# Mutating a minibinder against a DUF1499 domain-containing protein

The target was a DUF1499 domain-containing protein from a Planctomycetota bacterium.

Target sequence: MGCSTSDSEEHPGLKPVRVPIRRESVFEEAKNLASELPGWRVVRADEREFVIVCERAGGMLAPASTVTIRVEGPEGLPSATVHCSSESRGGLFARDRQNVLEFMTPFRRRVC

Starting binder sequence: NNSENDSPMEKRIKRALLPLARLLIERKLRKNARMVRLSMREVKALSFAQFIAWLAVMIENERRDRAAQ

Structure prediction before any mutation:
Amino acid sequence: MGCSTSDSEEHPGLKPVRVPIRRESVFEEAKNLASELPGWRVVRADEREFVIVCERAGGMLAPASTVTIRVEGPEGLPSATVHCSSESRGGLFARDRQNVLEFMTPFRRRVC
Amino acid sequence: NNSENDSPMEKRIKRALLPLARLLIERKLRKNARMVRLSMREVKALSFAQFIAWLAVMIENERRDRAAQ
């Protein structure tokens, strides 16, 4: 199953991050953080769609997962919303919730 | 300058709120100076609608940050 940030999530760390910063600057900061996380590999960073796709390698008990970071916001305005989602390749011990929190928690500190 | 078409009432309200905007920007800079932020020049150039929308996000962001403490 996966995990995605949503306004309906009960856990504050799983809600999207809204920031009063242009999406271009927010995207650059998200890319920087994703590049720093241990065990994460940035596969694609699309500056036109404001999407970053990362992979987190699986281990003996944990499946590999794909983590997608999206930055949404109106062009030219100082307002952006950051979403993060994780999908795993099967396995009973999927880390999708952990993956989202591992990105969103430090990201919130950087931009908030 | 997008603020050129603001009404006199909108201009007055924005002017009254600029000290709050400056305080919030300064607070963000102290906590996270590496992030690109709007300058007060850029804030003043926003239309009233843009300014209010931006300010609402600044306030909500601050409330969430304080609640996490």

All structures and effects described here were computed by a structure prediction model rather than measured, and real binding may differ.

## Binder helices 2 and 3

The first variant, N61F, put an aromatic ring in place of Asn61 in binder helix 3. The asparagine had no identifiable partners, because the starting design could not be placed reliably on the target. The variant ranked worse than the start. Its placement was also uncertain, so no contact could explain the difference.

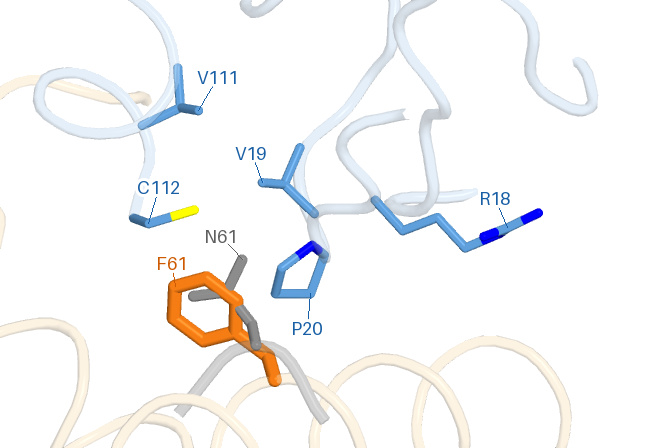
N61F is shown with the old side chain in gray, the new one in orange, and target Arg18, Val19, Pro20, Val111 and Cys112 in blue. The close-ups each come from a single predicted structure, whose polar contacts are dashed; the text counts only contacts that most of the models share.

W54E exchanged binder Trp54, a helix 3 residue with equally undefined contacts, for glutamate. Predicted affinity fell below that of the start, and no clear binding mode emerged. Trading a large ring for a charge may have removed useful nonpolar surface.

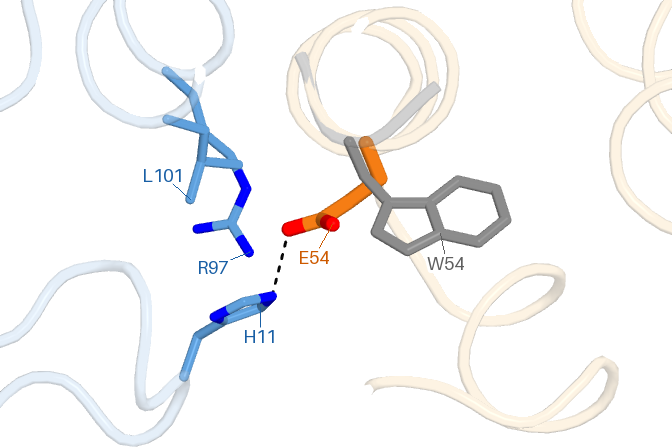
W54E is shown near target His11, Arg97 and Leu101, with the old binder laid onto the new pose.

In binder helix 2, E42I replaced Glu42, whose partners were unknown, with a branched hydrocarbon. The mutation was computed to be unfavorable. The complex remained unresolved, leaving it open whether the lost charge or the added nonpolar group mattered.

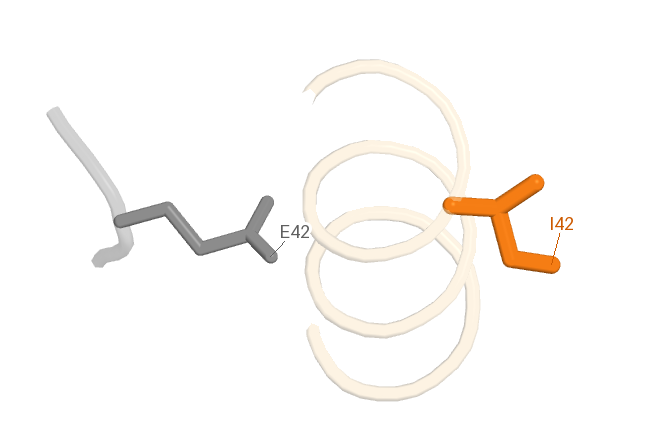
E42I is shown with the old binder laid onto the new pose and no target residue close enough to draw.

N61D returned to binder Asn61, still without assigned contacts, and introduced a negative charge with little change in shape. This variant ranked worse than the start and found no dependable position. Together with N61F, it suggested that a small, neutral amide suited the site.

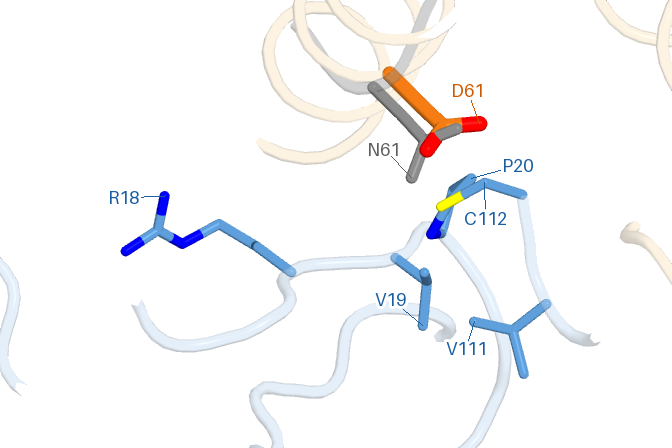
N61D appears with target Arg18, Val19, Pro20, Val111 and Cys112.

M58Y substituted tyrosine for the flexible Met58 of binder helix 3, which had no established target neighbors. The change was predicted to weaken binding. A rigid ring may have been harder to accommodate, although the structure was too uncertain to show this.

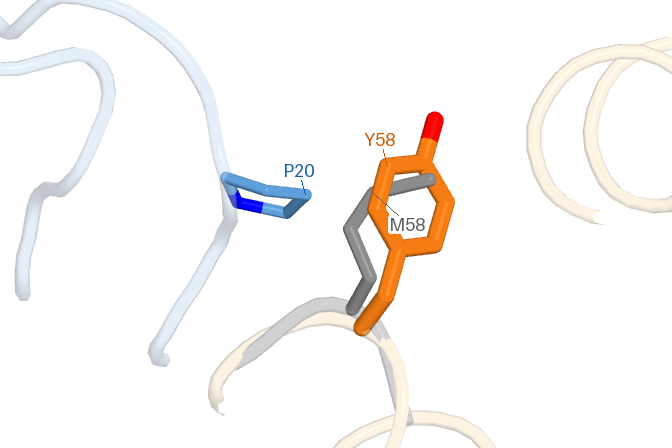
M58Y is drawn beside target Pro20.

Q50V placed valine at binder Gln50, another helix 3 residue of undetermined role. It was expected to reduce affinity relative to the start. There was no trustworthy interface to inspect, but valine's lower preference for helices was one possible cause.

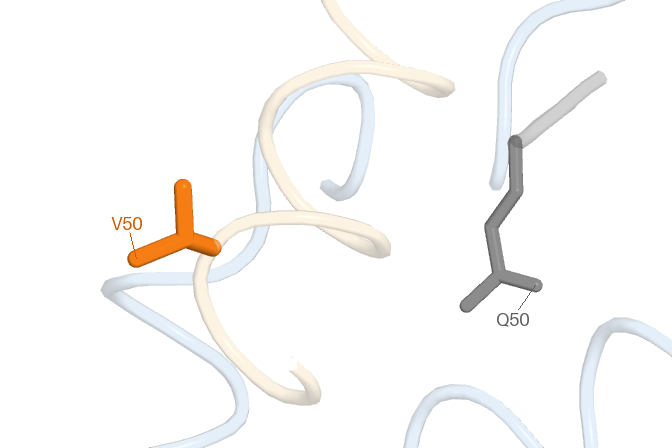
Q50V is shown with the old binder superimposed on the new pose and no target residue within drawing range.

## The binder loop at position 34

R34H shortened Arg34, a binder loop residue with no defined partner, to a mostly uncharged histidine. Predicted affinity fell. The binder again lacked a settled position, so any role for the lost charge was conjecture.

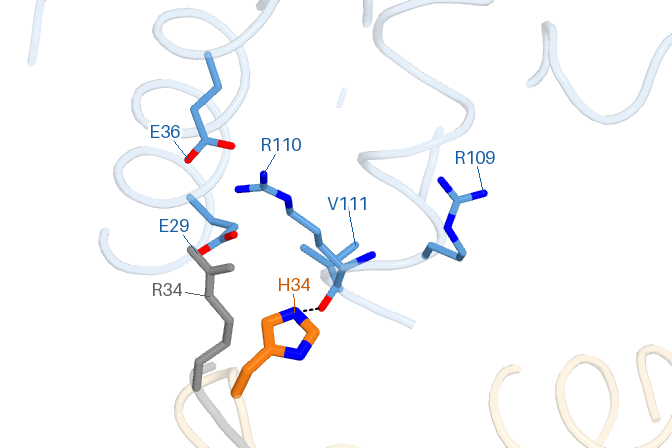
R34H appears with target Glu29, Glu36, Arg109, Arg110 and Val111.

R34K changed the same unplaced arginine while keeping its positive charge. The variant ranked worse than the start, and its docking remained doubtful. Since neither replacement matched arginine, the reach or hydrogen-bonding geometry of the guanidinium group may have mattered beyond charge alone.

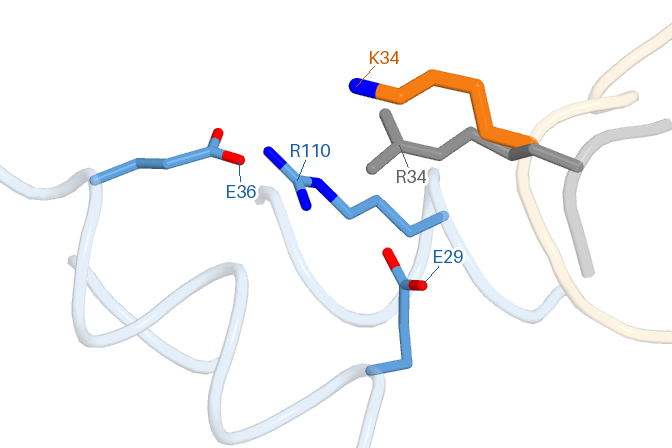
R34K appears with target Glu29, Glu36 and Arg110.

## Along binder helix 3

R64Y exchanged binder Arg64, whose contacts were likewise undefined, for tyrosine. The variant ranked better than the start and became the best design so far. The binder now had a credible position, with Tyr64 resting against target Lys15, Pro16 and Val17 and hydrogen bonding to the Pro16 backbone. Removing a positive charge near a basic region of the target, while adding a ring able to pack there, probably helped. The mutation was carried forward.

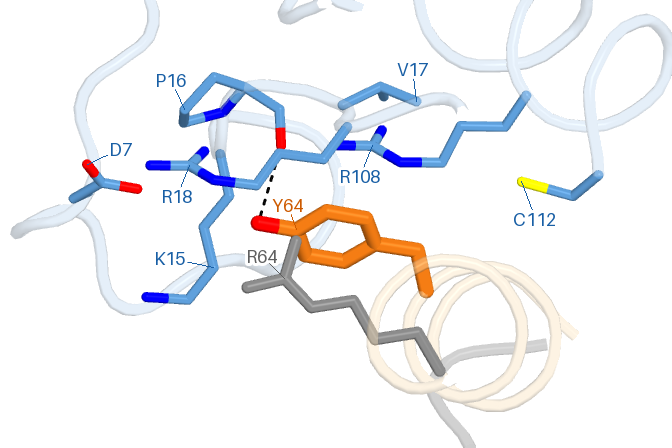
R64Y is shown among target residues including Lys15, Pro16, Val17, Arg108 and Cys112.

On this background, N61V altered binder Asn61, which hydrogen bonded to the backbone of target Arg18 and touched target Pro20 and Cys112. The mutation was computed to be unfavorable. The defined binding mode disappeared, plausibly because a valine side chain cannot form that hydrogen bond.

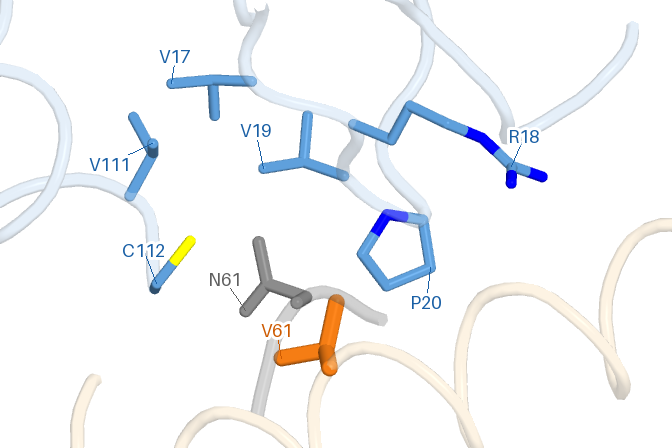
N61V is drawn with target Val17 through Pro20, Val111 and Cys112.

N61R replaced the same asparagine, with its bond to the target backbone, by a long, positively charged side chain. Binding was predicted to weaken relative to R64Y alone. The binder could no longer be placed with confidence, perhaps because arginine was too long or was repelled by nearby target arginines. Aromatic, acidic, aliphatic and basic replacements had now all ranked below asparagine.

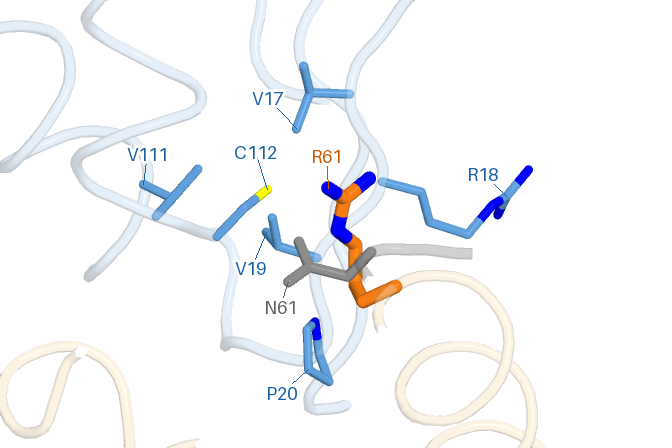
N61R is drawn with target Val17 through Pro20, Val111 and Cys112.

W54Y gave a smaller aromatic ring to binder position 54, where tryptophan lay against target Pro20 and Pro78. Predicted affinity fell, and the arrangement of the complex became uncertain. Proline rings pack well on aromatic faces, and the broad indole may have spanned both prolines in a way that neither tyrosine nor the earlier glutamate could.

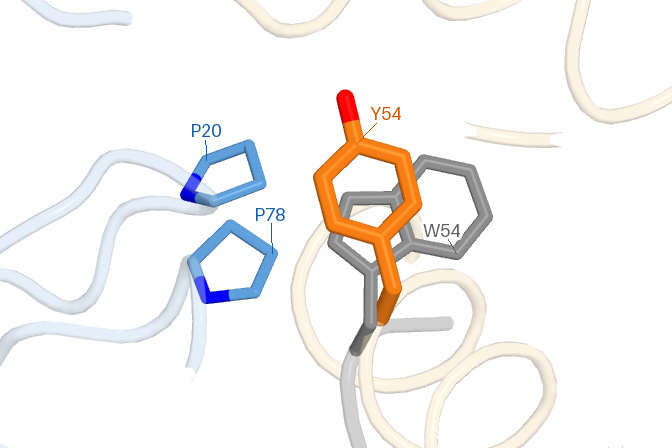
W54Y is shown with target Pro20 and Pro78.

V57I added one carbon to binder Val57, which contacted target Arg18, Val19 and Pro20. The mutation was expected to enhance affinity greatly, making R64Y+V57I the best design so far. Ile57 touched the same residues, but contacts shifted elsewhere. In binder helix 1, Lys28 met target Pro20 and hydrogen bonded to the target Val111 backbone, while Lys31 bonded to the backbone of target Arg109. Binder Arg37 lost its packing against target Ile21, and target Arg18 lost both its packing with binder Glu60 and its backbone bond to binder Asn61. The larger side chain may have filled its site better and settled the binder so that helix 1 could engage.

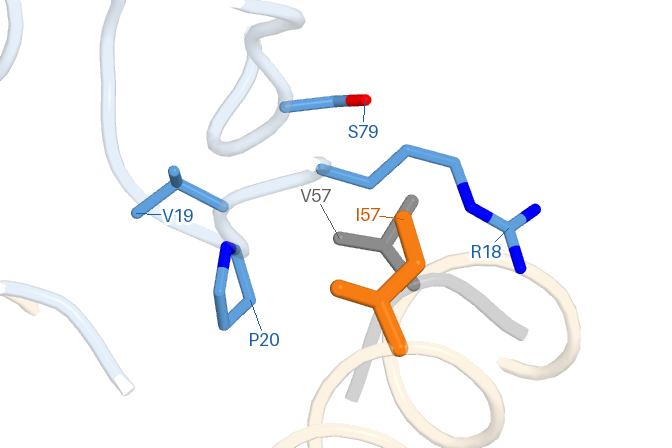
V57I is shown with target Arg18, Val19, Pro20 and Ser79.

M58Q introduced a polar side chain of similar length at binder Met58, which by then leaned on target Pro20. The variant ranked far worse than R64Y+V57I and had no reliable docking geometry. Taken with M58Y, this suggested a need for a side chain that was both nonpolar and pliable.

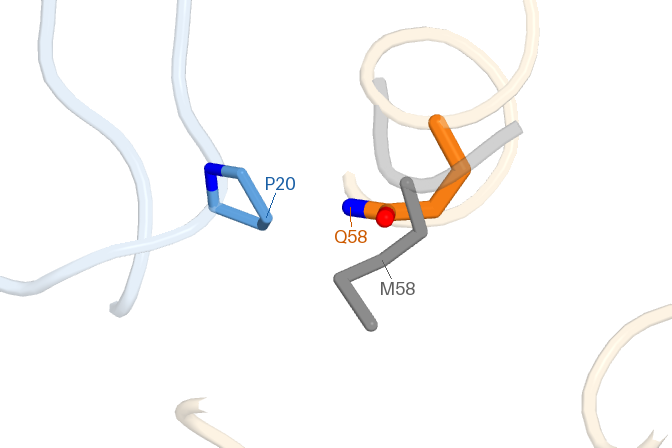
M58Q is drawn beside target Pro20.

## The binder loop near target Ile21

V36T swapped a methyl group for a hydroxyl at binder Val36, a loop residue that only grazed target Ile21. Predicted affinity rose sharply, and R64Y+V57I+V36T became the best design so far. Thr36 made fuller contact with Ile21, and neighboring binder Met35 gained contacts with target Val19 and Ser25. Binder Lys31 also came near the like charge of target Arg109, apparently a tolerable cost. Because threonine and valine are similar in size, the benefit may have come from a loop conformation that seated Met35 better.

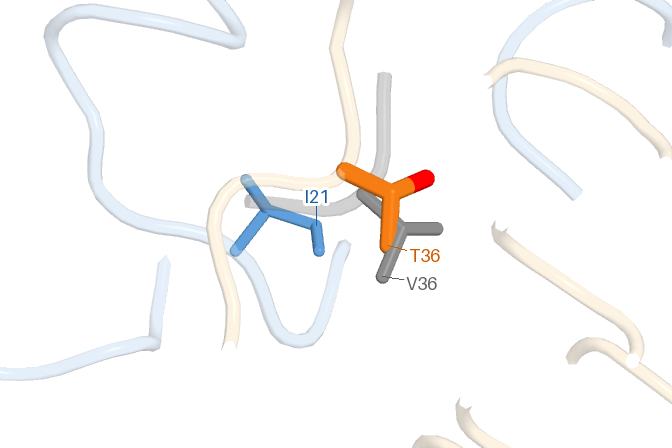
V36T is drawn beside target Ile21.

## The margins of the helix 3 interface

D65E lengthened binder Asp65, which formed a salt bridge with target Arg109, by one methylene group. The mutation was computed to be strongly unfavorable. Glu65 lacked the bridge and merely brushed target Cys112. Also lost were the salt bridge from binder Glu60 to target Arg18 and the contact of binder Ala68 with target Arg109. Binder Lys31 escaped the charge of Arg109 and gained a hydrogen bond to the target Cys112 backbone, but this evidently did not compensate. The site seemed to depend on the exact reach of the carboxylate.

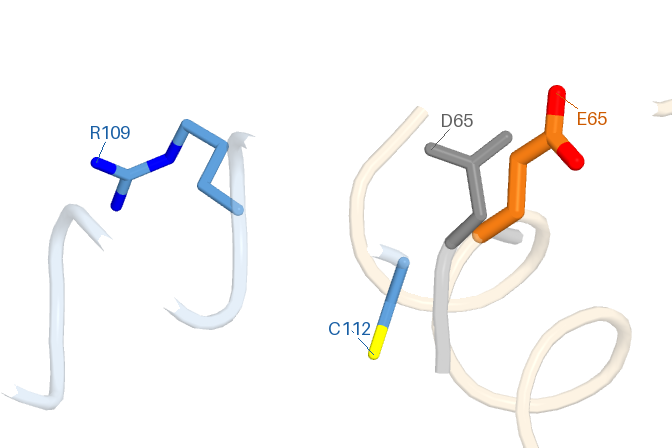
D65E appears with target Arg109 and Cys112.

A53E added a negative charge at binder Ala53, which had no persistent contact with the target. Predicted affinity was essentially unchanged, and the mutation was not kept. Glu53 found no lasting partner either, probably because it faced solvent. Binder Lys31 lost its contact with target Cys112, to little apparent effect.

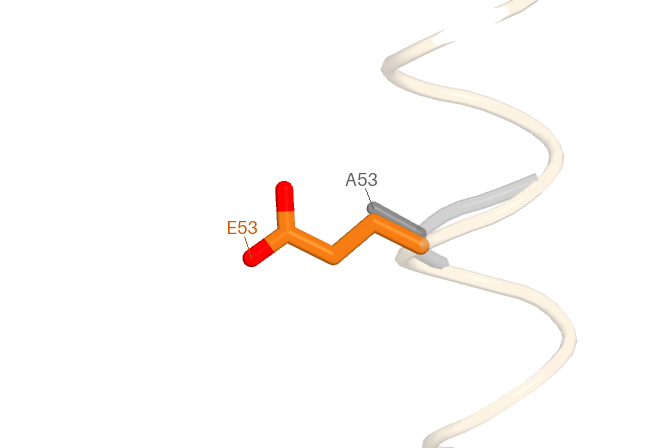
A53E is shown with no target residue near enough to draw.

## The complete interface

The best design overall was R64Y+V57I+V36T, which ranked far better than the start and had a confidently predicted interface.

Final binder sequence: NNSENDSPMEKRIKRALLPLARLLIERKLRKNARMTRLSMREVKALSFAQFIAWLAIMIENERYDRAAQ

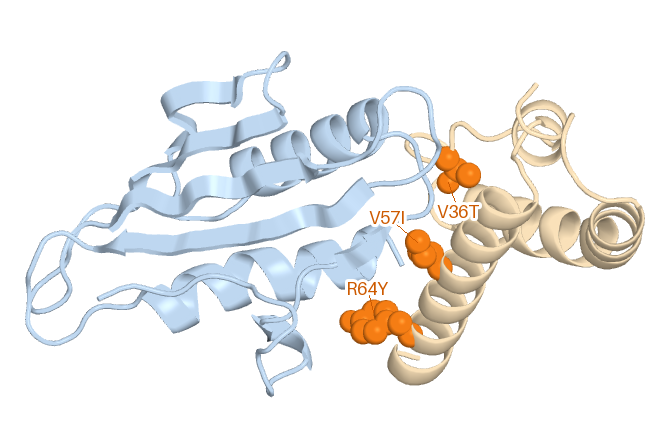
The whole final complex is shown with the target in pale blue, the binder in pale orange and the side chains that differ from the start as orange spheres.

The predictions favored a binder that covered target Val19, Pro20, Ile21 and Pro78 with closely fitted, largely nonpolar side chains. On binder helix 3, this meant tryptophan at 54, isoleucine at 57 and methionine at 58, with Trp54 also hydrogen bonding to the target Pro20 backbone. In the binder loop, threonine was preferred to valine at 36, where it joined Met35 and Leu38 around target Ile21.

Around this core, the modelled interface used precise polar contacts. Binder Asn61 again bonded to the target Arg18 backbone, and binder Lys28, Lys31 and Asn32 bonded to the backbone of target residues 109 to 111. Salt bridges joined binder Arg34, Glu42, Glu60 and Asp65 to target Glu29, Arg22, Arg18 and Arg109, respectively. A neutral aromatic ring was favored over arginine at binder position 64, although Tyr64 had left its earlier partners and now lay against target Arg108, Arg109 and Cys112.

The predictions argued against a smaller or charged residue at binder position 54, a polar or bulky one at 58, and every tested replacement of Asn61. They also disfavored the changes tried at Arg34, Glu42 and Gln50, though only in the uncertain starting complex. Matching the target's charge was not enough by itself: an added acid at binder position 53 brought no predicted gain, and at 65 the short aspartate was strongly favored over glutamate.